# A nanobody against lactoylglutathione lyase

A tryptophan, with its broad aromatic ring, marked the site on the target, a lactoylglutathione lyase from the Terrabacteria group. The binder was a 119-residue nanobody, numbered sequentially rather than by an antibody scheme. All structures and binding outcomes were computed, and none was measured.

Target sequence: MFTNIATVAIYVDRQEEAQEFWTKKVGFKTIREDQMNPHQFWIEVAPSLESKTRLLIYSREMMLEDNPDAICHPSIVFDCEQIDGLRQKLKDNGVSVGPVQNMHYGKFFELQDNEGNSYLVREQK

Starting nanobody: QVQLVESGGGLVQAGGTLKLSCAASGSIPNIKIMAWYRQAPGKQRELVASISNKDKAEYADSVKGRFTISKDNAENTLYLRMNSLKPEDTAVYYCKAFQIYGPTADTYWGQGTQVTVSS

Structure prediction before any mutation:
């Protein structure tokens, strides 16, 4: 019986810079950081220590060596509270964010990470 | 589960050579990377060298050219040949296995073996 989605992987060129982006600029917590070799790490981040789903910041170089066909950027939608305040906080921290769009199905905006990948953020009802 | 047992440490004079061994047993499939770490007194544990399941070896700058990591897949044994040893190499050396199985990764550590380099 399935219980949850454990991880979603993003594939990055610069793992330490990506970790800094998600933690210091976005406000996520490092759940796991384990060095595998001089330049590559196993890194999991999440909005809080209690989050059941983790963002796995995986080395693109390592996946190119192991299974290049698995490399893709997943479609991720983050839930948030107080979306207008969150967007402004991210913008003040230097995160690339789009305008809040107010649709009949809810409010959302797009953000980009430090390597130009896109994500959606929606306000929890 | 993976069990790791280091051996080969000891006392050696500066400029000397040692060869460390790490015997791996248990659930050997899916070990992606094996590595040697060291911890000097009062210091944080630091990575020394790593070798992947595809035989890609990488080294910390402080040991490049002096240390060689290798493995024997038939014996499930990891090695570290340490040449031109310096007093600064004095530390407990630990073997580490990084096992990736599906969407998770487990790590395993050995107990460590002491290397002491005298002037």
């Amino acid at each position: 019986m399935f219980t949850n989605i454990a991880t979603v992987a993003i594939y990055v060129d610069r793992q330490e810079e990506a970790q800094e982006f998600w933690t210091k600029k976005v406000g996520f917590k490092t759940i796991r950081e384990d060095q595998m070799n001089p330049h590559q790490f196993w890194i999991e981040v999440a909005p809080s220590l209690e989050s059941k789903t983790r963002l796995l910041i995986y080395s693109r170089e390592m996946m190119l060596e192991d299974n290049p066909d698995a490399i893709c950027h997943p479609s991720i939608v983050f839930d948030c509270e107080q979306i207008d305040g969150l967007r402004q906080k991210l913008k003040d921290n230097g995160v690339s964010v789009g305008p809040v769009q107010n649709m009949h199905y809810g409010k959302f905006f797009e953000l980009q990470d430090n390597e130009g990948n896109s994500y959606l953020v929606r306000e929890q009802k | 589960q993976v069990q790791l047992v280091e051996s080969g440490g000891g006392l050696v004079q500066a400029g000397g050579t040692l060869k460390l061994s790490c015997a791996a047993s248990g659930s050997i499939p899916n070990i992606k990377i094996m590595a040697w770490y060291r911890q000097a007194p009062g210091k944080q544990r630091e990575l020394v060298a790593s070798i992947s399941n595809k035989d890609k070896a990488e080294y910390a700058d402080s040991v490049k050219g002096r240390f060689t990591i290798s493995k024997d897949n038939a014996e499930n044994t990891l090695y570290l040949r340490m040449n031109s040893l310096k007093p600064e190499d004095t530390a407990v050396y630990y073997c580490k296995a990084f096992q990736i199985y599906g969407p998770t990764a487990d790590t395993y550590w050995g107990q460590g073996t002491q290397v002491t380099v005298s002037s």

In the starting model, the binder's CDR3 lay against that tryptophan, Trp42. Its CDR2 and framework covered the target's Gln35 to Pro38, and its lysines paired with the target's Asp34, Glu61, Glu65 and Asp66.

## Ile100→Thr

The Ile100→Thr mutant was predicted to bind about as well as the starting design. The smaller, more polar threonine still rested on the target's Trp42. Elsewhere, binder Pro103 and Thr107 gained hydrogen bonds, while Lys56 lost its salt bridge to target Glu61. Isoleucine was retained.

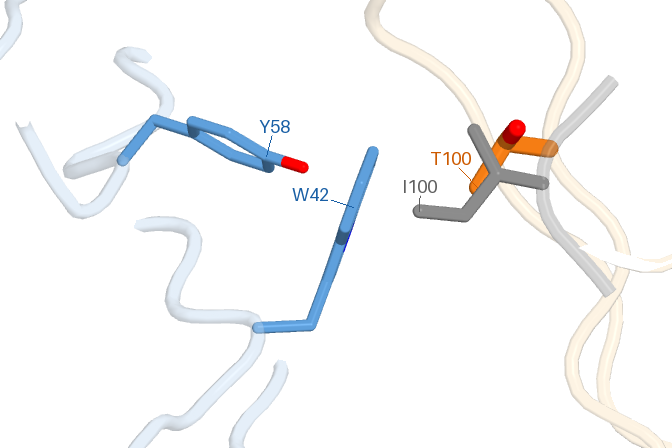
Ile100→Thr near Trp42 and Tyr58, with the old side chain gray, the new one orange and target residues blue. Only one of the repeated predictions is pictured each time, with dashes for its possible hydrogen bonds; some don't hold up in repeat predictions, and the text doesn't count them.

## Pro103→Gly

Incorporating Pro103→Gly raised the predicted affinity. In CDR3, proline had only grazed the target's Thr7 and Trp42, whereas glycine made a backbone hydrogen bond to Thr7. Added flexibility may have helped the loop settle, since a similar bond had brought no net gain in the previous mutant. This became the best design so far.

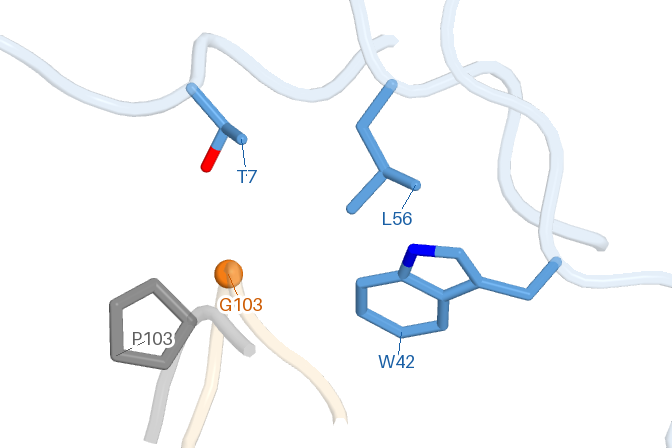
Pro103→Gly with the target's Thr7, Trp42 and Leu56.

## Glu58→Tyr

Once Glu58→Tyr was introduced, the nanobody became a weaker binder in the model. The CDR2 glutamate had lain against the target's Pro38, and tyrosine touched Asn37 as well. The contacts did not explain the decline. Glutamate stayed.

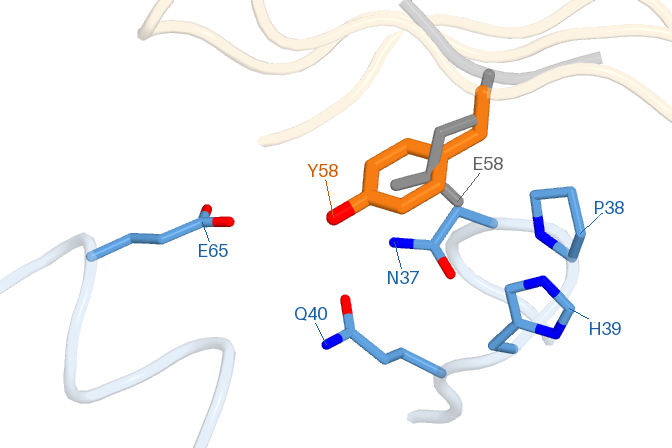
Glu58→Tyr beside the target's Asn37, Pro38 and His39.

## Phe98→Ile

For Phe98→Ile, the computed verdict was unfavorable. The CDR3 phenylalanine had spanned the target's Asp34, Met36 and Trp42, but isoleucine reached only Met36. A shorter, branched side chain apparently could not cover the same surface as a flat ring, and it was not kept.

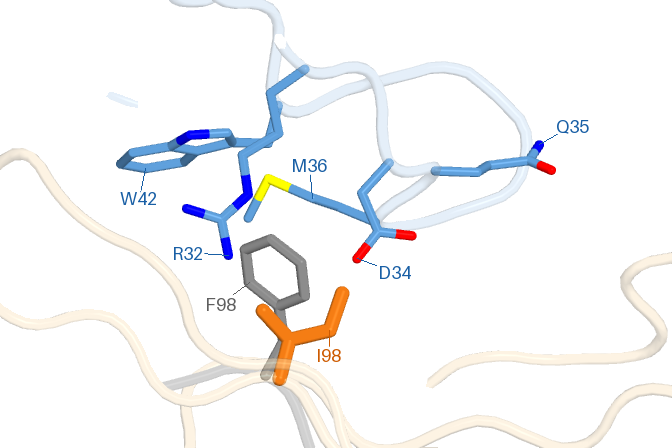
Phe98→Ile with the target's Asp34, Met36 and Trp42.

## Phe98→Pro

The Phe98→Pro substitution sharply decreased predicted affinity. No reliable bound arrangement emerged, so new contacts could not be read. Proline removed the ring that had covered the target's Asp34, Met36 and Trp42, and it may also have distorted the base of CDR3. Phenylalanine remained.

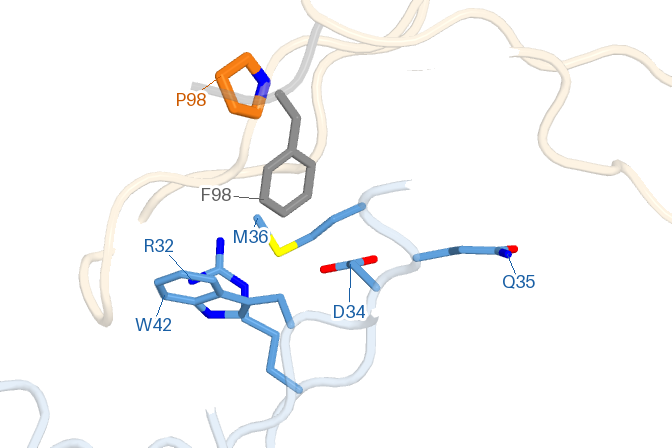
Phe98→Pro with the target's Arg32, Asp34, Met36 and Trp42.

## Thr104→Leu and Ala105→Leu

The mutant combining Thr104→Leu and Ala105→Leu was modelled as a stronger binder than the best design so far. CDR3 position 104 only brushed the target's Trp42 before and after. Leu105 kept alanine's Trp42 contact and backbone hydrogen bond to Arg32, and added packing against Arg32, whose long side chain offers nonpolar surface.

Binder Phe98 exchanged contact with Trp42 for Gln35, while Lys96 and Gly103 lost their hydrogen bonds to Gln35 and Thr7. Better packing may have outweighed those losses, though neither substitution could be credited alone. Both were carried forward.

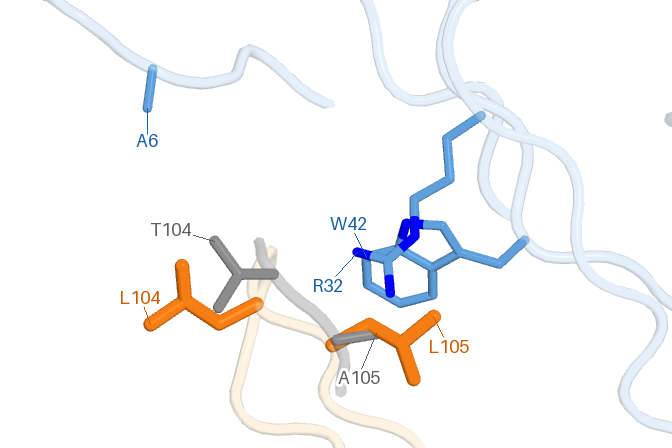
Thr104→Leu and Ala105→Leu near the target's Arg32 and Trp42.

## Ala35→Tyr

Incorporating Ala35→Tyr greatly reduced the expected affinity. This CDR1 alanine had sat just within reach of the target's Met36, and with tyrosine the complex could not be placed with confidence. The ring was probably too large for the space, so alanine was kept.

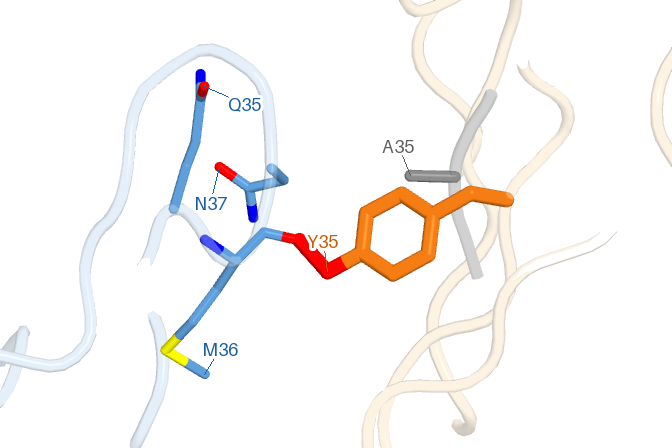
Ala35→Tyr facing the target's Gln35, Met36 and Asn37.

## Gly103→Leu

With Gly103→Leu in place, the nanobody became a tighter predicted binder. Glycine had by then only skimmed the target's Thr7, Trp42 and Leu56. Leucine settled against Ala9, Leu56 and Tyr58, a largely nonpolar patch on the target's strands. Covering this surface probably explained the gain, and the mutant became the best design so far.

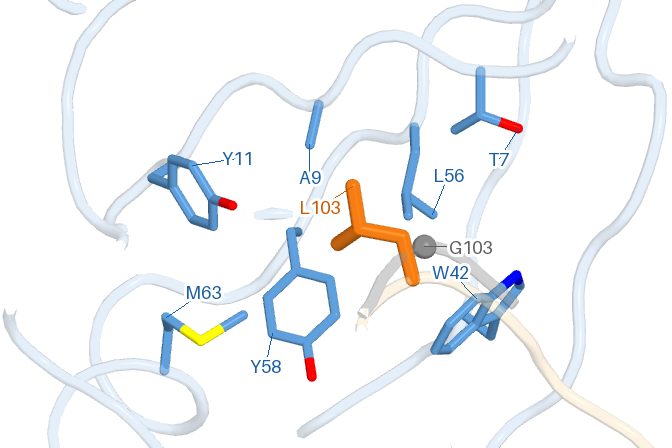
Gly103→Leu with the target's Ala9, Leu56 and Tyr58.

## Ser50→Arg and Tyr59→Gly

For Ser50→Arg together with Tyr59→Gly, the computed verdict was strongly unfavorable. In CDR2, serine had lain against the target's Asn37, and tyrosine had lightly touched Pro38. The mutant gave no dependable complex. Arginine may have crowded the interface, or glycine may have loosened the binder's strand, but the effects could not be separated. Neither was kept.

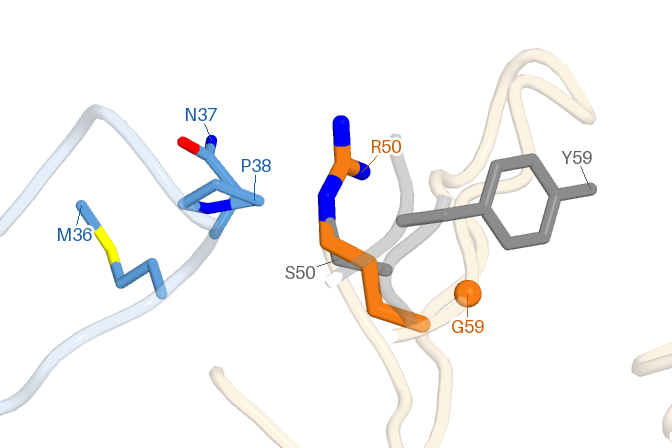
Ser50→Arg and Tyr59→Gly near the target's Met36, Asn37 and Pro38.

## Leu105→Arg

The Leu105→Arg substitution decreased predicted affinity. Arginine still packed against the target's Arg32 and Trp42 and formed a salt bridge with Asp34. However, it brought positive charge close to Arg32 and lost the backbone hydrogen bond there, while binder Phe98 lost contact with Gln35. These costs seemingly exceeded the value of the salt bridge, and leucine stayed.

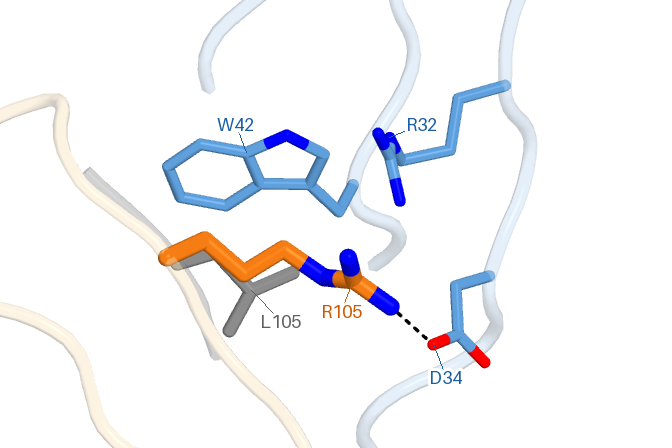
Leu105→Arg among the target's Arg32, Asp34 and Trp42.

## Leu105→Pro

The Leu105→Pro mutant was a weaker predicted binder than the best design so far. Proline, which has no backbone NH, kept the packing on the target's Arg32 and Trp42 but lost the hydrogen bond to Arg32. Binder Leu103 also lost contact with Ala9. Some earlier contacts returned, including Phe98 with Trp42 and Lys96 with Gln35, but apparently did not compensate. Proline was set aside.

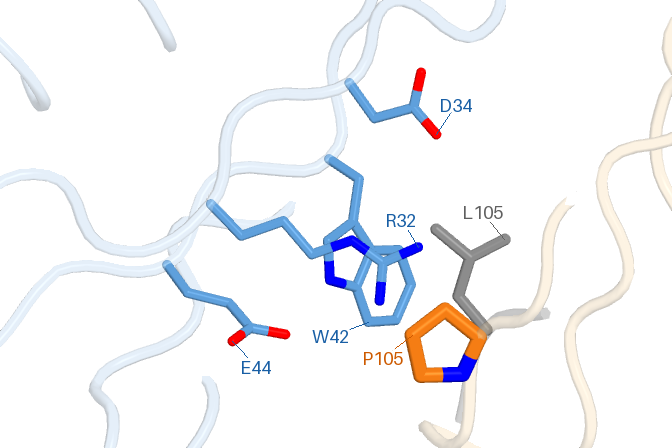
Leu105→Pro with the target's Arg32, Asp34 and Trp42.

## Leu103→Glu

Incorporating Leu103→Glu left the modelled affinity about the same. Glutamate gave up the target's Ala9 but still lay on Leu56 and Tyr58, and it formed a hydrogen bond with Tyr11. Binder Gly102 gained a backbone hydrogen bond to target Tyr58, while Lys56 lost its salt bridge to Glu61. Polar contacts thus seemed able to replace some packing here. Leucine was retained.

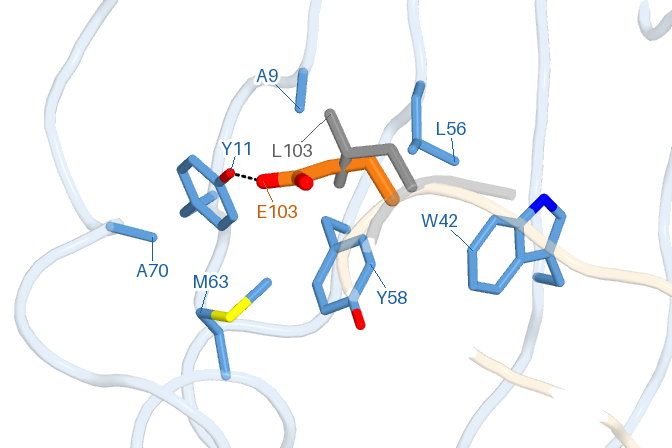
Leu103→Glu with the target's Ala9, Tyr11, Leu56 and Tyr58.

## Leu104→Lys and Leu105→Arg

Once Leu104→Lys and Leu105→Arg were introduced, the nanobody became a far weaker predicted binder. The leucines had lain near the target's Trp42, with Leu105 also on Arg32, and their replacement left no trustworthy binding geometry. Arg105 alone had cost less, so lysine appeared to deepen the loss, perhaps by adding more positive charge near Arg32. Both were rejected.

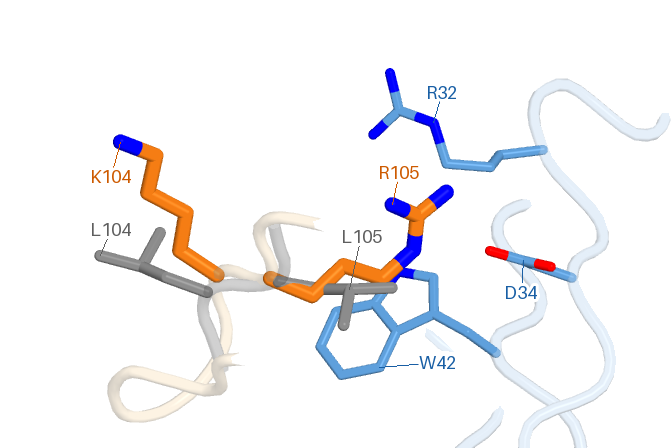
Leu104→Lys and Leu105→Arg near the target's Arg32, Asp34 and Trp42.

## Leu104→Thr and Leu105→Phe

For Leu104→Thr with Leu105→Phe, the modelled verdict was unfavorable. Position 104 remained in only slight contact with the target's Trp42. Phe105 preserved leucine's packing and its hydrogen bond to Arg32, and also reached Asp34 and Met36. The contacts did not account for the loss, which could have come from either substitution. Both leucines stayed.

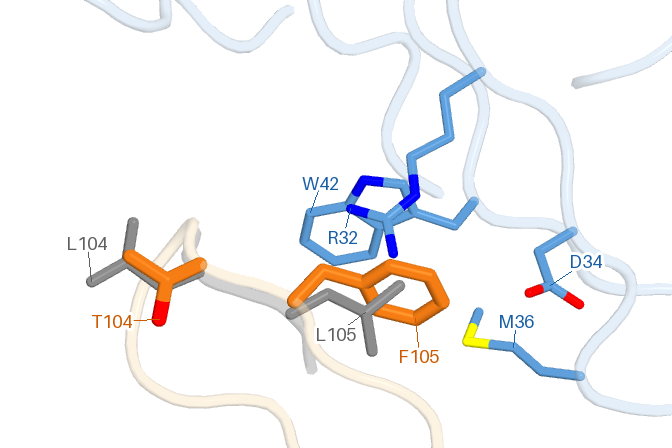
Leu104→Thr and Leu105→Phe with the target's Arg32, Asp34, Met36 and Trp42.

## Gly102→Ser

The Gly102→Ser substitution did not appreciably alter predicted affinity. At this CDR3 position, both residues only grazed the target's Trp42 and Tyr58, and the added hydroxyl found no partner on the target. Glycine was retained.

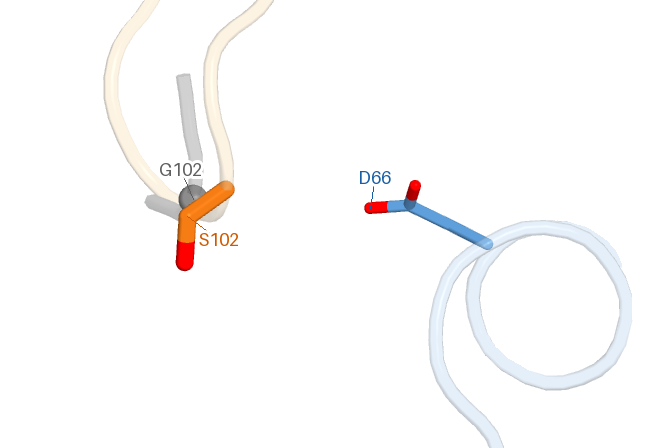
Gly102→Ser with the target's Asp66.

## The final design

The best design overall carried Pro103→Leu, reached by way of glycine, together with Thr104→Leu and Ala105→Leu. It was predicted to bind far better than the starting nanobody, and its interface was modelled with confidence.

Final nanobody: QVQLVESGGGLVQAGGTLKLSCAASGSIPNIKIMAWYRQAPGKQRELVASISNKDKAEYADSVKGRFTISKDNAENTLYLRMNSLKPEDTAVYYCKAFQIYGLLLDTYWGQGTQVTVSS

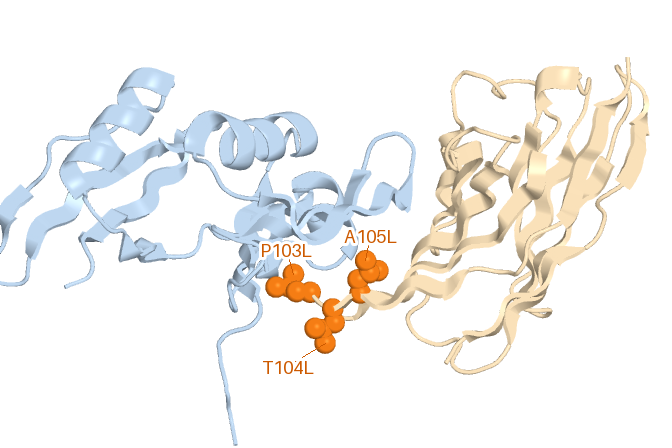
The final complex, with the target pale blue, the binder pale orange and side chains that differ from the start as orange spheres.

## What the predictions favored

The predictions favored a largely nonpolar CDR3 laid across the target's strands. Position 98 did best with an aromatic ring over the target's Asp34 to Met36, and position 100 accepted isoleucine or threonine against Trp42. Position 103 suited a side chain long enough to reach target Leu56 and Tyr58, either leucine or glutamate. Leucines did best at 104 and 105, with the latter packing on Arg32 and Trp42 and hydrogen bonding to Arg32 through its backbone.

Around this core, binder Lys32, Lys56 and Lys96 paired with the target's acidic residues, while Ile33, Tyr37, Leu47, Ser50 and Glu58 met its Gln35 to Pro38 stretch. Most of these positions were never varied, so their preferences remained open.

The predictions disfavored isoleucine at binder position 98, proline at 98 or 105, positive charge near the target's Arg32, tyrosine at 35 or 58, and the pairings of Arg50 with Gly59 and Thr104 with Phe105.